The target was a DUF3892 domain-containing protein from Paraburkholderia.

Target sequence: MEDRWADYLIYEARFDATQTRIIRLRLAIDNGIAVDESGEYLRQDVVSAIKSGSTFATVFQDPGTGDWTFGHQVFLAAVNGVEYVKIGESASEKDDLGDTPSF

Starting nanobody, numbered sequentially along the chain: QVQLQESGGGLVQAGGSLRVSCAASGRPIRHLAMAWFRQAPGKEREFLAAMNILGVTEYGDSVRGRFTISRDYAKNSVDLQLDGLRPEDTAVYYCAARVSFSYDVSPEEFAYWGQGTQVTVSS

Predicted structure:
């Protein structure tokens, strides 16, 4: 519970063909001992969870060591009245999870 | 690692209501996808309701609009409110949980199960 990066961790993302909208996200959980992969979730379910107060962060797994490192906190931002999933202060009209790997 | 304990079953008249509860230990329910199933004698286990770790719910067709799944973080429990009960709702009601989520609600997708609580609906 303490020192967790977020309630839920995003380690991979699937975007649509134009790379502007998240379709699905792979989530993991920090259970206090290890990071456990939880499966694939629809964008709409993640957005609803953020609005309900759950926190999300991107994370990266070193393929050689298996170690996890913190990426960025995830939030919802409006750009021209449309809500997007973002990790930074981008004015782009798209979801943006930075360098999060695809699947 | 995850233990599930159902409670709240019993005998109820047709048209009545009952609330069954599933207390989880070993892990916070925030980290678990939870589901309710039931099984009547001679029938296969039937999916009733599920809630994933993000709070998204799914209901079986036979109970949609009558049963309501909810969770209580303070009690670390998942409840199923049973309204408009009928004699054909008589069954053993089972709580189930999984760590690894999918939108598939088949019983084989769940790793942890309670022992069940009997619900009996008289005419």
């Amino acid at each position: 519970m303490e020192d967790r990066w977020a309630d839920y961790l995003i380690y991979e993302a699937r975007f649509d063909a134009t790379q502007t909208r998240i379709i699905r996200l792979r989530l993991a959980i920090d259970n206090g001992i290890a990071v456990d992969e939880s499966g694939e979730y629809l964008r709409q379910d993640v957005v609803s969870a953020i609005k309900s107060g759950s926190t999300f962060a991107t994370v990266f797994q070193d393929p050689g060591t298996g170690d996890w490192t913190f990426g960025h906190q995830v939030f919802l931002a409006a750009v021209n009245g449309v809500e997007y999933v973002k990790i930074g202060e981008s004015a782009s009209e798209k979801d943006d999870l930075g360098d999060t790997p695809s699947f | 690692q995850v233990q599930l304990q159902e409670s709240g079953g019993g005998l109820v008249q047709a048209g009545g209501s009952l609330r069954v509860s599933c207390a989880a230990s070993g892990r916070p329910i925030r980290h678990l996808a939870m589901a309710w199933f039931r099984q009547a004698p001679g029938k296969e286990r039937e999916f009733l309701a599920a809630m994933n770790i993000l709070g998204v719910t799914e209901y079986g067709d036979s109970v949609r609009g009558r049963f309501t799944i909810s969770r209580d973080y303070a009690k670390n429990s998942v409840d199923l409110q049973l309204d408009g009960l009928r004699p054909e709702d008589t069954a053993v009601y089972y709580c189930a949980a999984r760590v690894s989520f999918s939108y598939d609600v088949s019983p084989e997708e769940f790793a942890y199960w309670g022992q069940g609580t009997q619900v009996t609906v008289s005419s």

All structures and effects on binding described here were computed predictions, not measurements.

## Isoleucine 53 to tyrosine

In the binder's CDR2, Ile53 lay against target Tyr8, Ile29 and Tyr41 and hydrogen-bonded to Tyr8 through its backbone. Mutating it to tyrosine made predicted binding far weaker than for the starting design, which remained the template for further mutations. The variant could not be placed reliably, perhaps because the ring was too bulky.

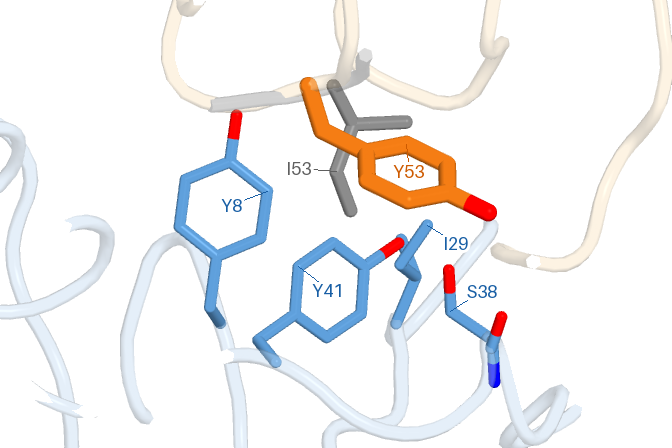
Isoleucine 53 to tyrosine, overlaid on the earlier pose near target Tyr8, Ile29 and Tyr41, with the old side chain gray, the new one orange and target residues blue. Dashes in these pictures mark polar contacts in a single prediction; some don't hold up in repeat predictions, and the text doesn't count them.

## Isoleucine 53 to phenylalanine

Phenylalanine, an aromatic without a hydroxyl, replaced the same isoleucine beside target Tyr8, Ile29 and Tyr41. For this binder, predicted association was disfavored relative to the template. Its pose was also uncertain, suggesting that the ring itself fitted poorly.

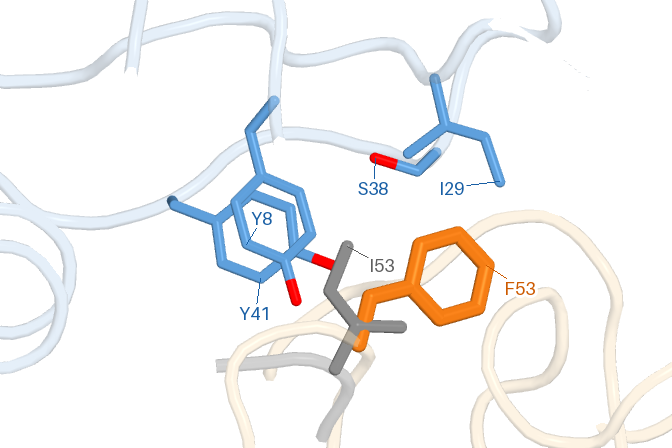
Isoleucine 53 to phenylalanine, with target Tyr8, Ile29 and Tyr41.

## Leucine 54 to phenylalanine

Leu54 of CDR2 sat in a largely hydrophobic pocket formed by target Tyr8, Leu27, Tyr41, Asp45, Val46, Ala49 and Phe56. In the model, the phenylalanine variant engaged the target far less strongly than the template did. No dependable binding mode emerged, and the pocket probably lacked room for a ring.

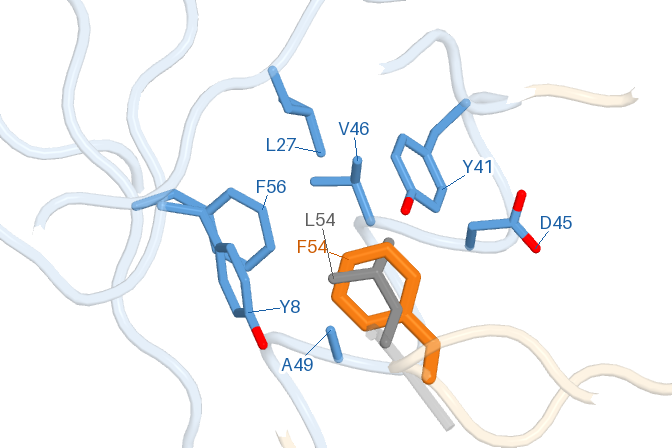
Leucine 54 to phenylalanine, with target Tyr8, Leu27, Val46 and Phe56.

## Leucine 54 to isoleucine

The pocket-filling Leu54 was exchanged for its isomer isoleucine, which neither helped nor hurt predicted binding appreciably. Ile54 kept the pocket contacts except target Phe56, while binder Ile53 stopped packing against target Tyr8 and Tyr41 and met Ser38. Matching size and hydrophobicity apparently sufficed. The template kept leucine.

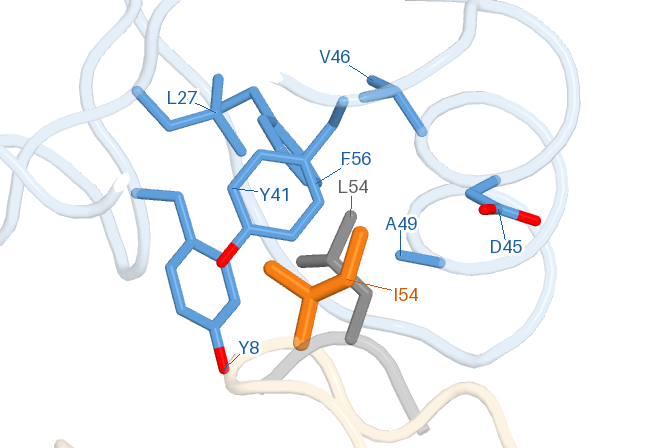
Leucine 54 to isoleucine, with target Tyr8, Leu27, Val46 and Phe56.

## Phenylalanine 101 to leucine

Phe101 of CDR3 formed a backbone-to-backbone hydrogen bond with target Ser38 and rested against Tyr41. Mutation to leucine made predicted binding weaker. The pose was too uncertain to show why, though a branched side chain may have sat less well on Tyr41 than a flat ring.

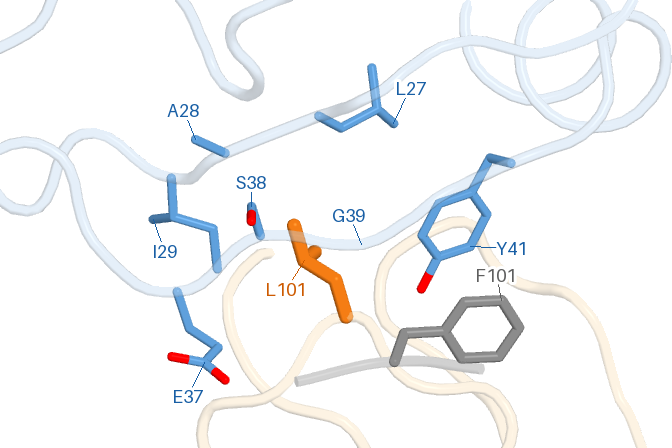
Phenylalanine 101 to leucine, with target Ile29, Ser38 and Tyr41.

## Phenylalanine 101 to glycine

Glycine removed the Phe101 side chain that touched target Tyr41. For this binder, predicted association was favored over the template, and it became the new template. Gly101 gave up Tyr41 but kept the backbone bond to target Ser38, and binder Arg30 gained a salt bridge with target Asp7. Since leucine had fared worse, the gain may have come from glycine's backbone freedom rather than from reduced size alone.

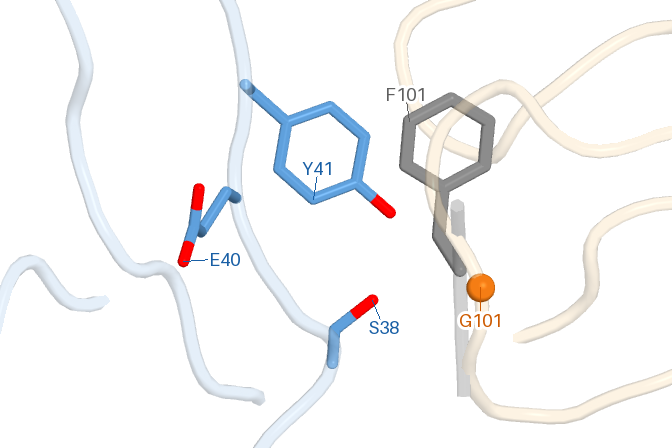
Phenylalanine 101 to glycine, with target Ser38, Glu40 and Tyr41.

## Isoleucine 53 to glycine

Glycine was next placed at binder position 53, where isoleucine touched target Tyr8, Ile29 and Tyr41. This variant was predicted to engage the target far less strongly than the template did, and had no trustworthy pose. Unlike Phe101, Ile53 seemed to supply necessary packing through its side chain.

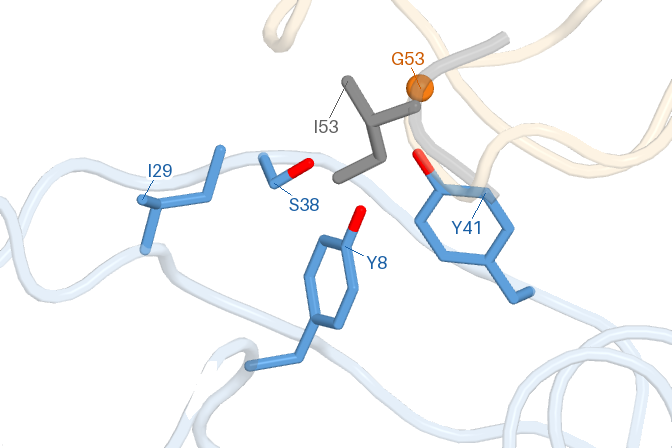
Isoleucine 53 to glycine, with target Tyr8, Ile29 and Tyr41.

## Serine 102 to tryptophan

Ser102 of CDR3 only grazed target Glu40 and Tyr41. Binding was modelled for tryptophan here, which hurt it. Trp102 packed against both residues and hydrogen-bonded to the Glu40 backbone. However, binder Tyr103 lost its packing on target Tyr41 and its bond to the Leu42 backbone, and binder Ile53 lost target Ile29. The large ring probably displaced more valuable contacts than it made.

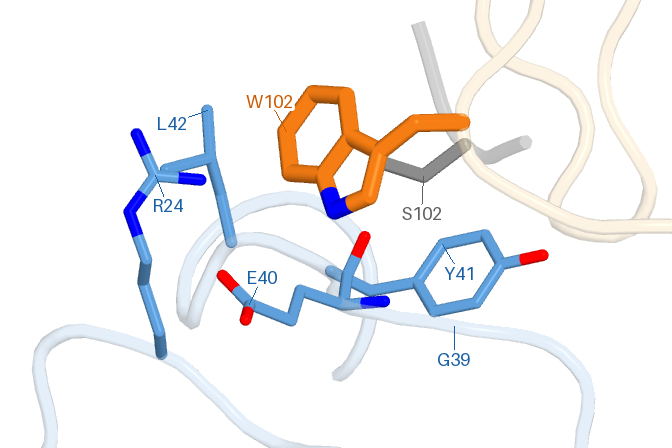
Serine 102 to tryptophan, with target Glu40, Tyr41 and Leu42.

## Leucine 54 to proline

Proline replaced Leu54 in the pocket lined by target Tyr8, Leu27 and Val46. The mutation made predicted binding far weaker and left the pose unresolved. Proline's short ring likely underfilled the pocket and may have distorted CDR2.

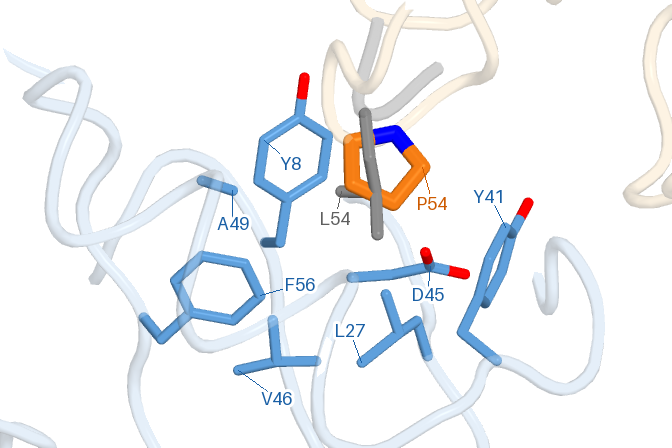
Leucine 54 to proline, with target Tyr8, Leu27, Val46 and Phe56.

## Leucine 54 to serine

Serine put a small polar group where Leu54 met the same pocket. For this binder, predicted association was strongly disfavored relative to the template. No reliable pose was found; serine would presumably leave a cavity and bury a hydroxyl among nonpolar groups.

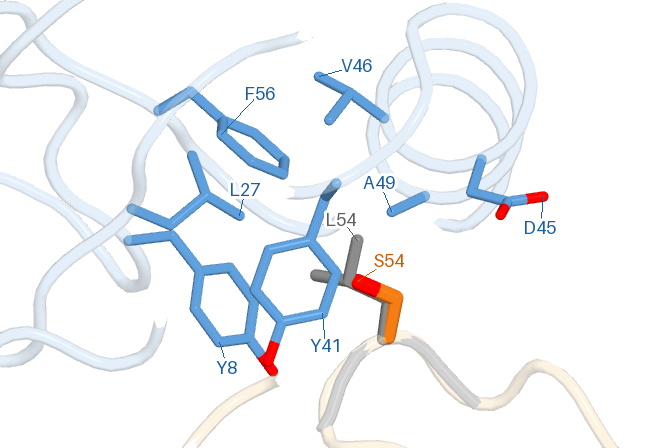
Leucine 54 to serine, overlaid on the earlier pose near target Tyr8, Leu27 and Phe56.

## Asparagine 52 to serine

Asn52 of CDR2 brushed target Tyr41 only lightly. The serine variant engaged the target less strongly in the model than the template did. Ser52 made no consistent target contact. So small a loss hardly explained the result, although asparagine may have helped shape the loop.

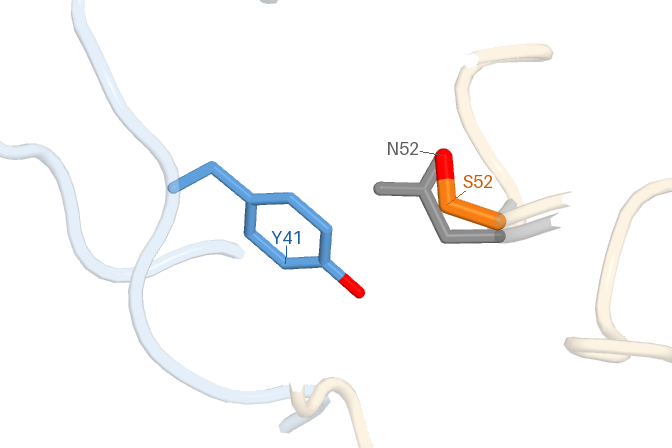
Asparagine 52 to serine, with target Tyr41.

## Tyrosine 103 to phenylalanine

Tyr103 of CDR3 lay against target Tyr41, Leu42 and Asp45, hydrogen-bonding to Asp45 and the Leu42 backbone. Phenylalanine, which lacks only the hydroxyl, hurt predicted binding. Phe103 lost all these contacts and merely skimmed target Arg24 and Glu40, suggesting that the hydroxyl had anchored the ring.

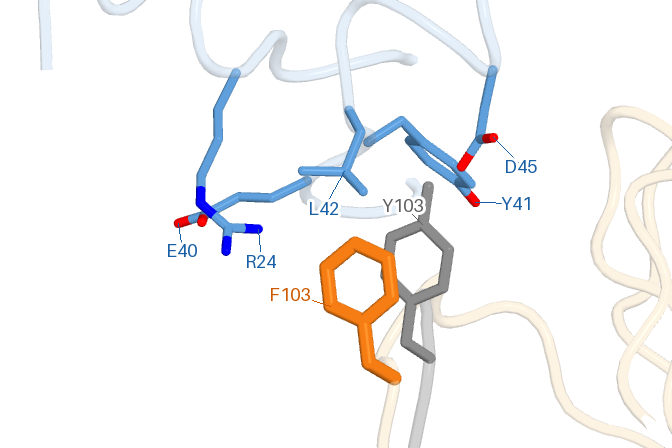
Tyrosine 103 to phenylalanine, with target Arg24, Glu40, Leu42 and Asp45.

## Leucine 54 to phenylalanine with Gly101

Phenylalanine again replaced Leu54 in the target's hydrophobic pocket, this time on the Gly101 template. It made predicted binding far weaker, with no credible pose. The CDR3 mutation had apparently not made the pocket more accommodating.

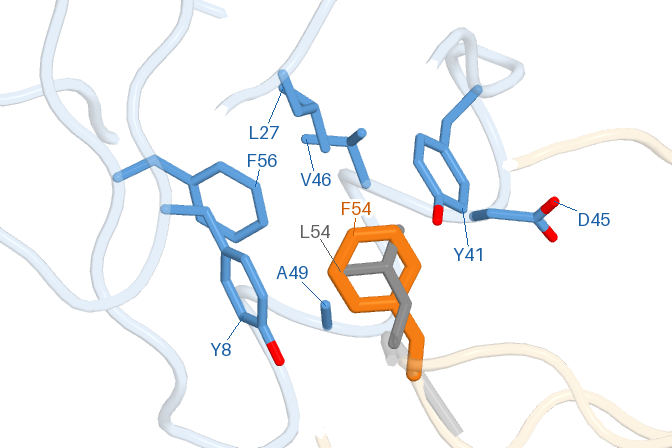
Leucine 54 to phenylalanine, with target Tyr8, Leu27, Val46 and Phe56.

## Serine 102 to aspartate

Aspartate added a negative charge at binder Ser102, which lightly touched target Glu40 and Tyr41. Predicted association was on par with the template, which was retained. Asp102 grazed those residues and Ser38, and binder Arg30 gained a hydrogen bond to the target's Asp7 backbone. The position was probably exposed enough to tolerate a charge near Glu40.

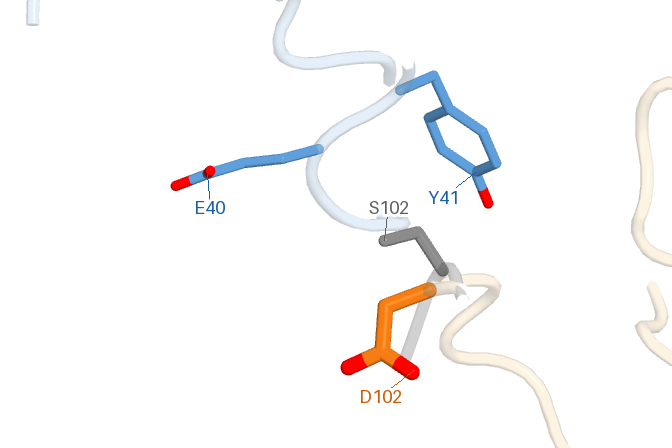
Serine 102 to aspartate, with target Glu40 and Tyr41.

## Tyrosine 103 to arginine

Arginine replaced binder Tyr103, the hydrogen-bonding partner of target Leu42 and Asp45. This variant was predicted to engage the target less strongly than the template did. Arg103 formed a salt bridge with Asp45 and touched Leu42, but lost the Leu42 backbone bond and Tyr41 packing; binder Ile53 also lost target Ile29. Charge pairing apparently could not replace tyrosine's combined ring and hydroxyl.

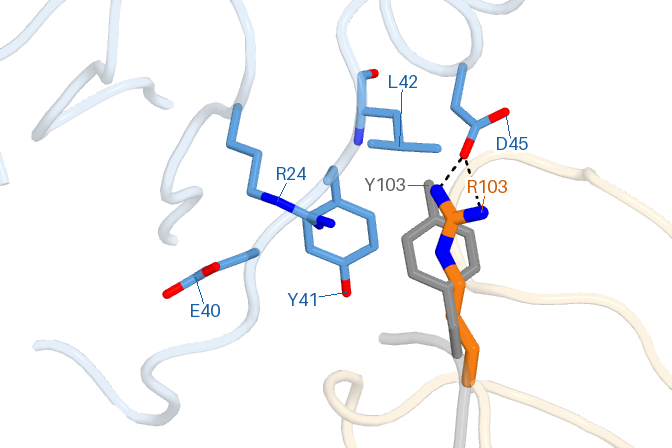
Tyrosine 103 to arginine, with target Tyr41, Leu42 and Asp45.

## Serine 102 to asparagine

Binder Ser102, at the fringe of target Glu40 and Tyr41, was mutated to asparagine, which neither helped nor hurt modelled binding appreciably. Like aspartate, Asn102 made only glancing contact with target Ser38, Glu40 and Tyr41. Small polar residues seemed interchangeable here, and the template kept serine.

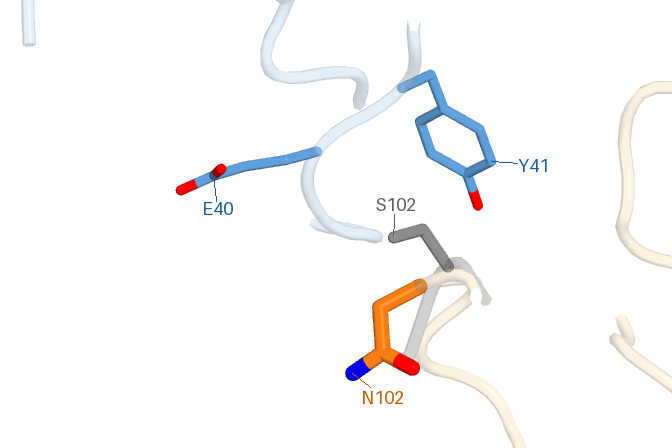
Serine 102 to asparagine, with target Glu40 and Tyr41.

## Valine 56 to alanine

Val56 of CDR2 rested against Asp45 on the target's helix. Mutation to alanine made predicted binding stronger, and this variant became the template. Ala56 still touched Asp45, so the contacts did not explain the gain. Less nonpolar bulk beside the carboxylate may have eased the fit.

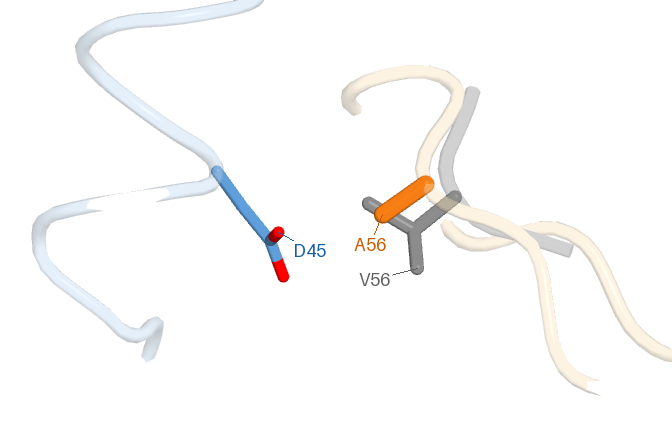
Valine 56 to alanine, with target Asp45.

## Isoleucine 53 to arginine

In the updated template, Ile53 packed against target Tyr8 and Tyr41 and kept its backbone bond to Tyr8. With arginine there, predicted association was strongly disfavored relative to the template. Arg53 retained those contacts, reached target Ile29 and hydrogen-bonded to Tyr41 and the Glu37 backbone. Binder Val99 also met target Glu37, while binder Arg30 came close to target Arg4. That repulsion, and the cost of burying a charge among hydrophobic residues, may have outweighed the added contacts.

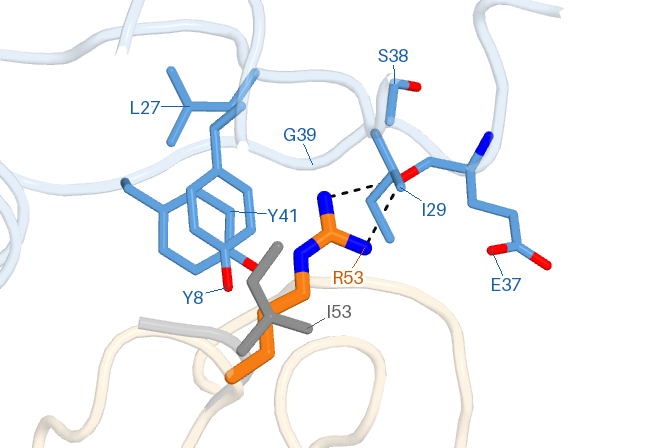
Isoleucine 53 to arginine, with target Tyr8, Ile29, Glu37 and Tyr41.

## Tyrosine 103 to histidine

Histidine, a shorter polar ring, replaced binder Tyr103 beside target Tyr41, Leu42 and Asp45. The variant engaged the target less strongly in the model than the template did. His103 packed against Tyr41 and hydrogen-bonded to the target's Glu40 backbone, and binder Arg30 gained a bond to target Ser54. Histidine was probably too short to reach Leu42 and Asp45, both of which it lost.

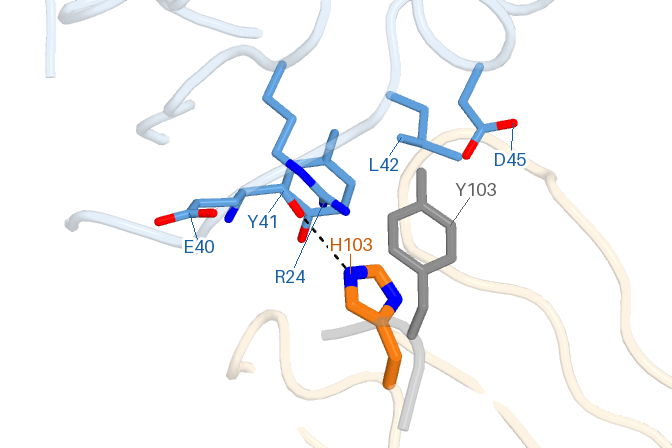
Tyrosine 103 to histidine, with target Glu40, Tyr41, Leu42 and Asp45.

## Resulting design

The best design carried phenylalanine 101 to glycine and valine 56 to alanine. Its predicted binding was far better than that of the starting nanobody, with moderate confidence in the modelled interface.

Final sequence: QVQLQESGGGLVQAGGSLRVSCAASGRPIRHLAMAWFRQAPGKEREFLAAMNILGATEYGDSVRGRFTISRDYAKNSVDLQLDGLRPEDTAVYYCAARVSGSYDVSPEEFAYWGQGTQVTVSS

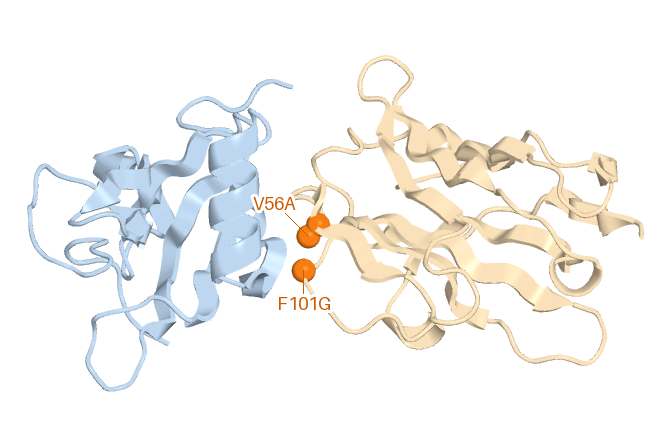
The final complex, with the target pale blue, the binder pale orange and the side chains that differ from the start as orange spheres.

The predictions favored an interface carried by binder positions 53, 54 and 103. Position 54 needed leucine or isoleucine in the pocket around target Tyr8, Leu27 and Val46. Position 53 did best with isoleucine against target Tyr8 and Tyr41, and position 103 with tyrosine, whose ring and hydroxyl together served target Tyr41, Leu42 and Asp45. In CDR1, Arg27 paired with target Asp36, while Arg30 and His31 added packing, though none was varied.

Around this core, the predictions favored glycine at binder position 101 with its backbone bond to target Ser38, alanine at 56, asparagine over serine at 52, and a small polar residue at 102. They argued against aromatic rings at 53 and 54, glycine or arginine at 53, proline or serine at 54, leucine at 101, tryptophan at 102, and trading Tyr103 for phenylalanine, arginine or histidine.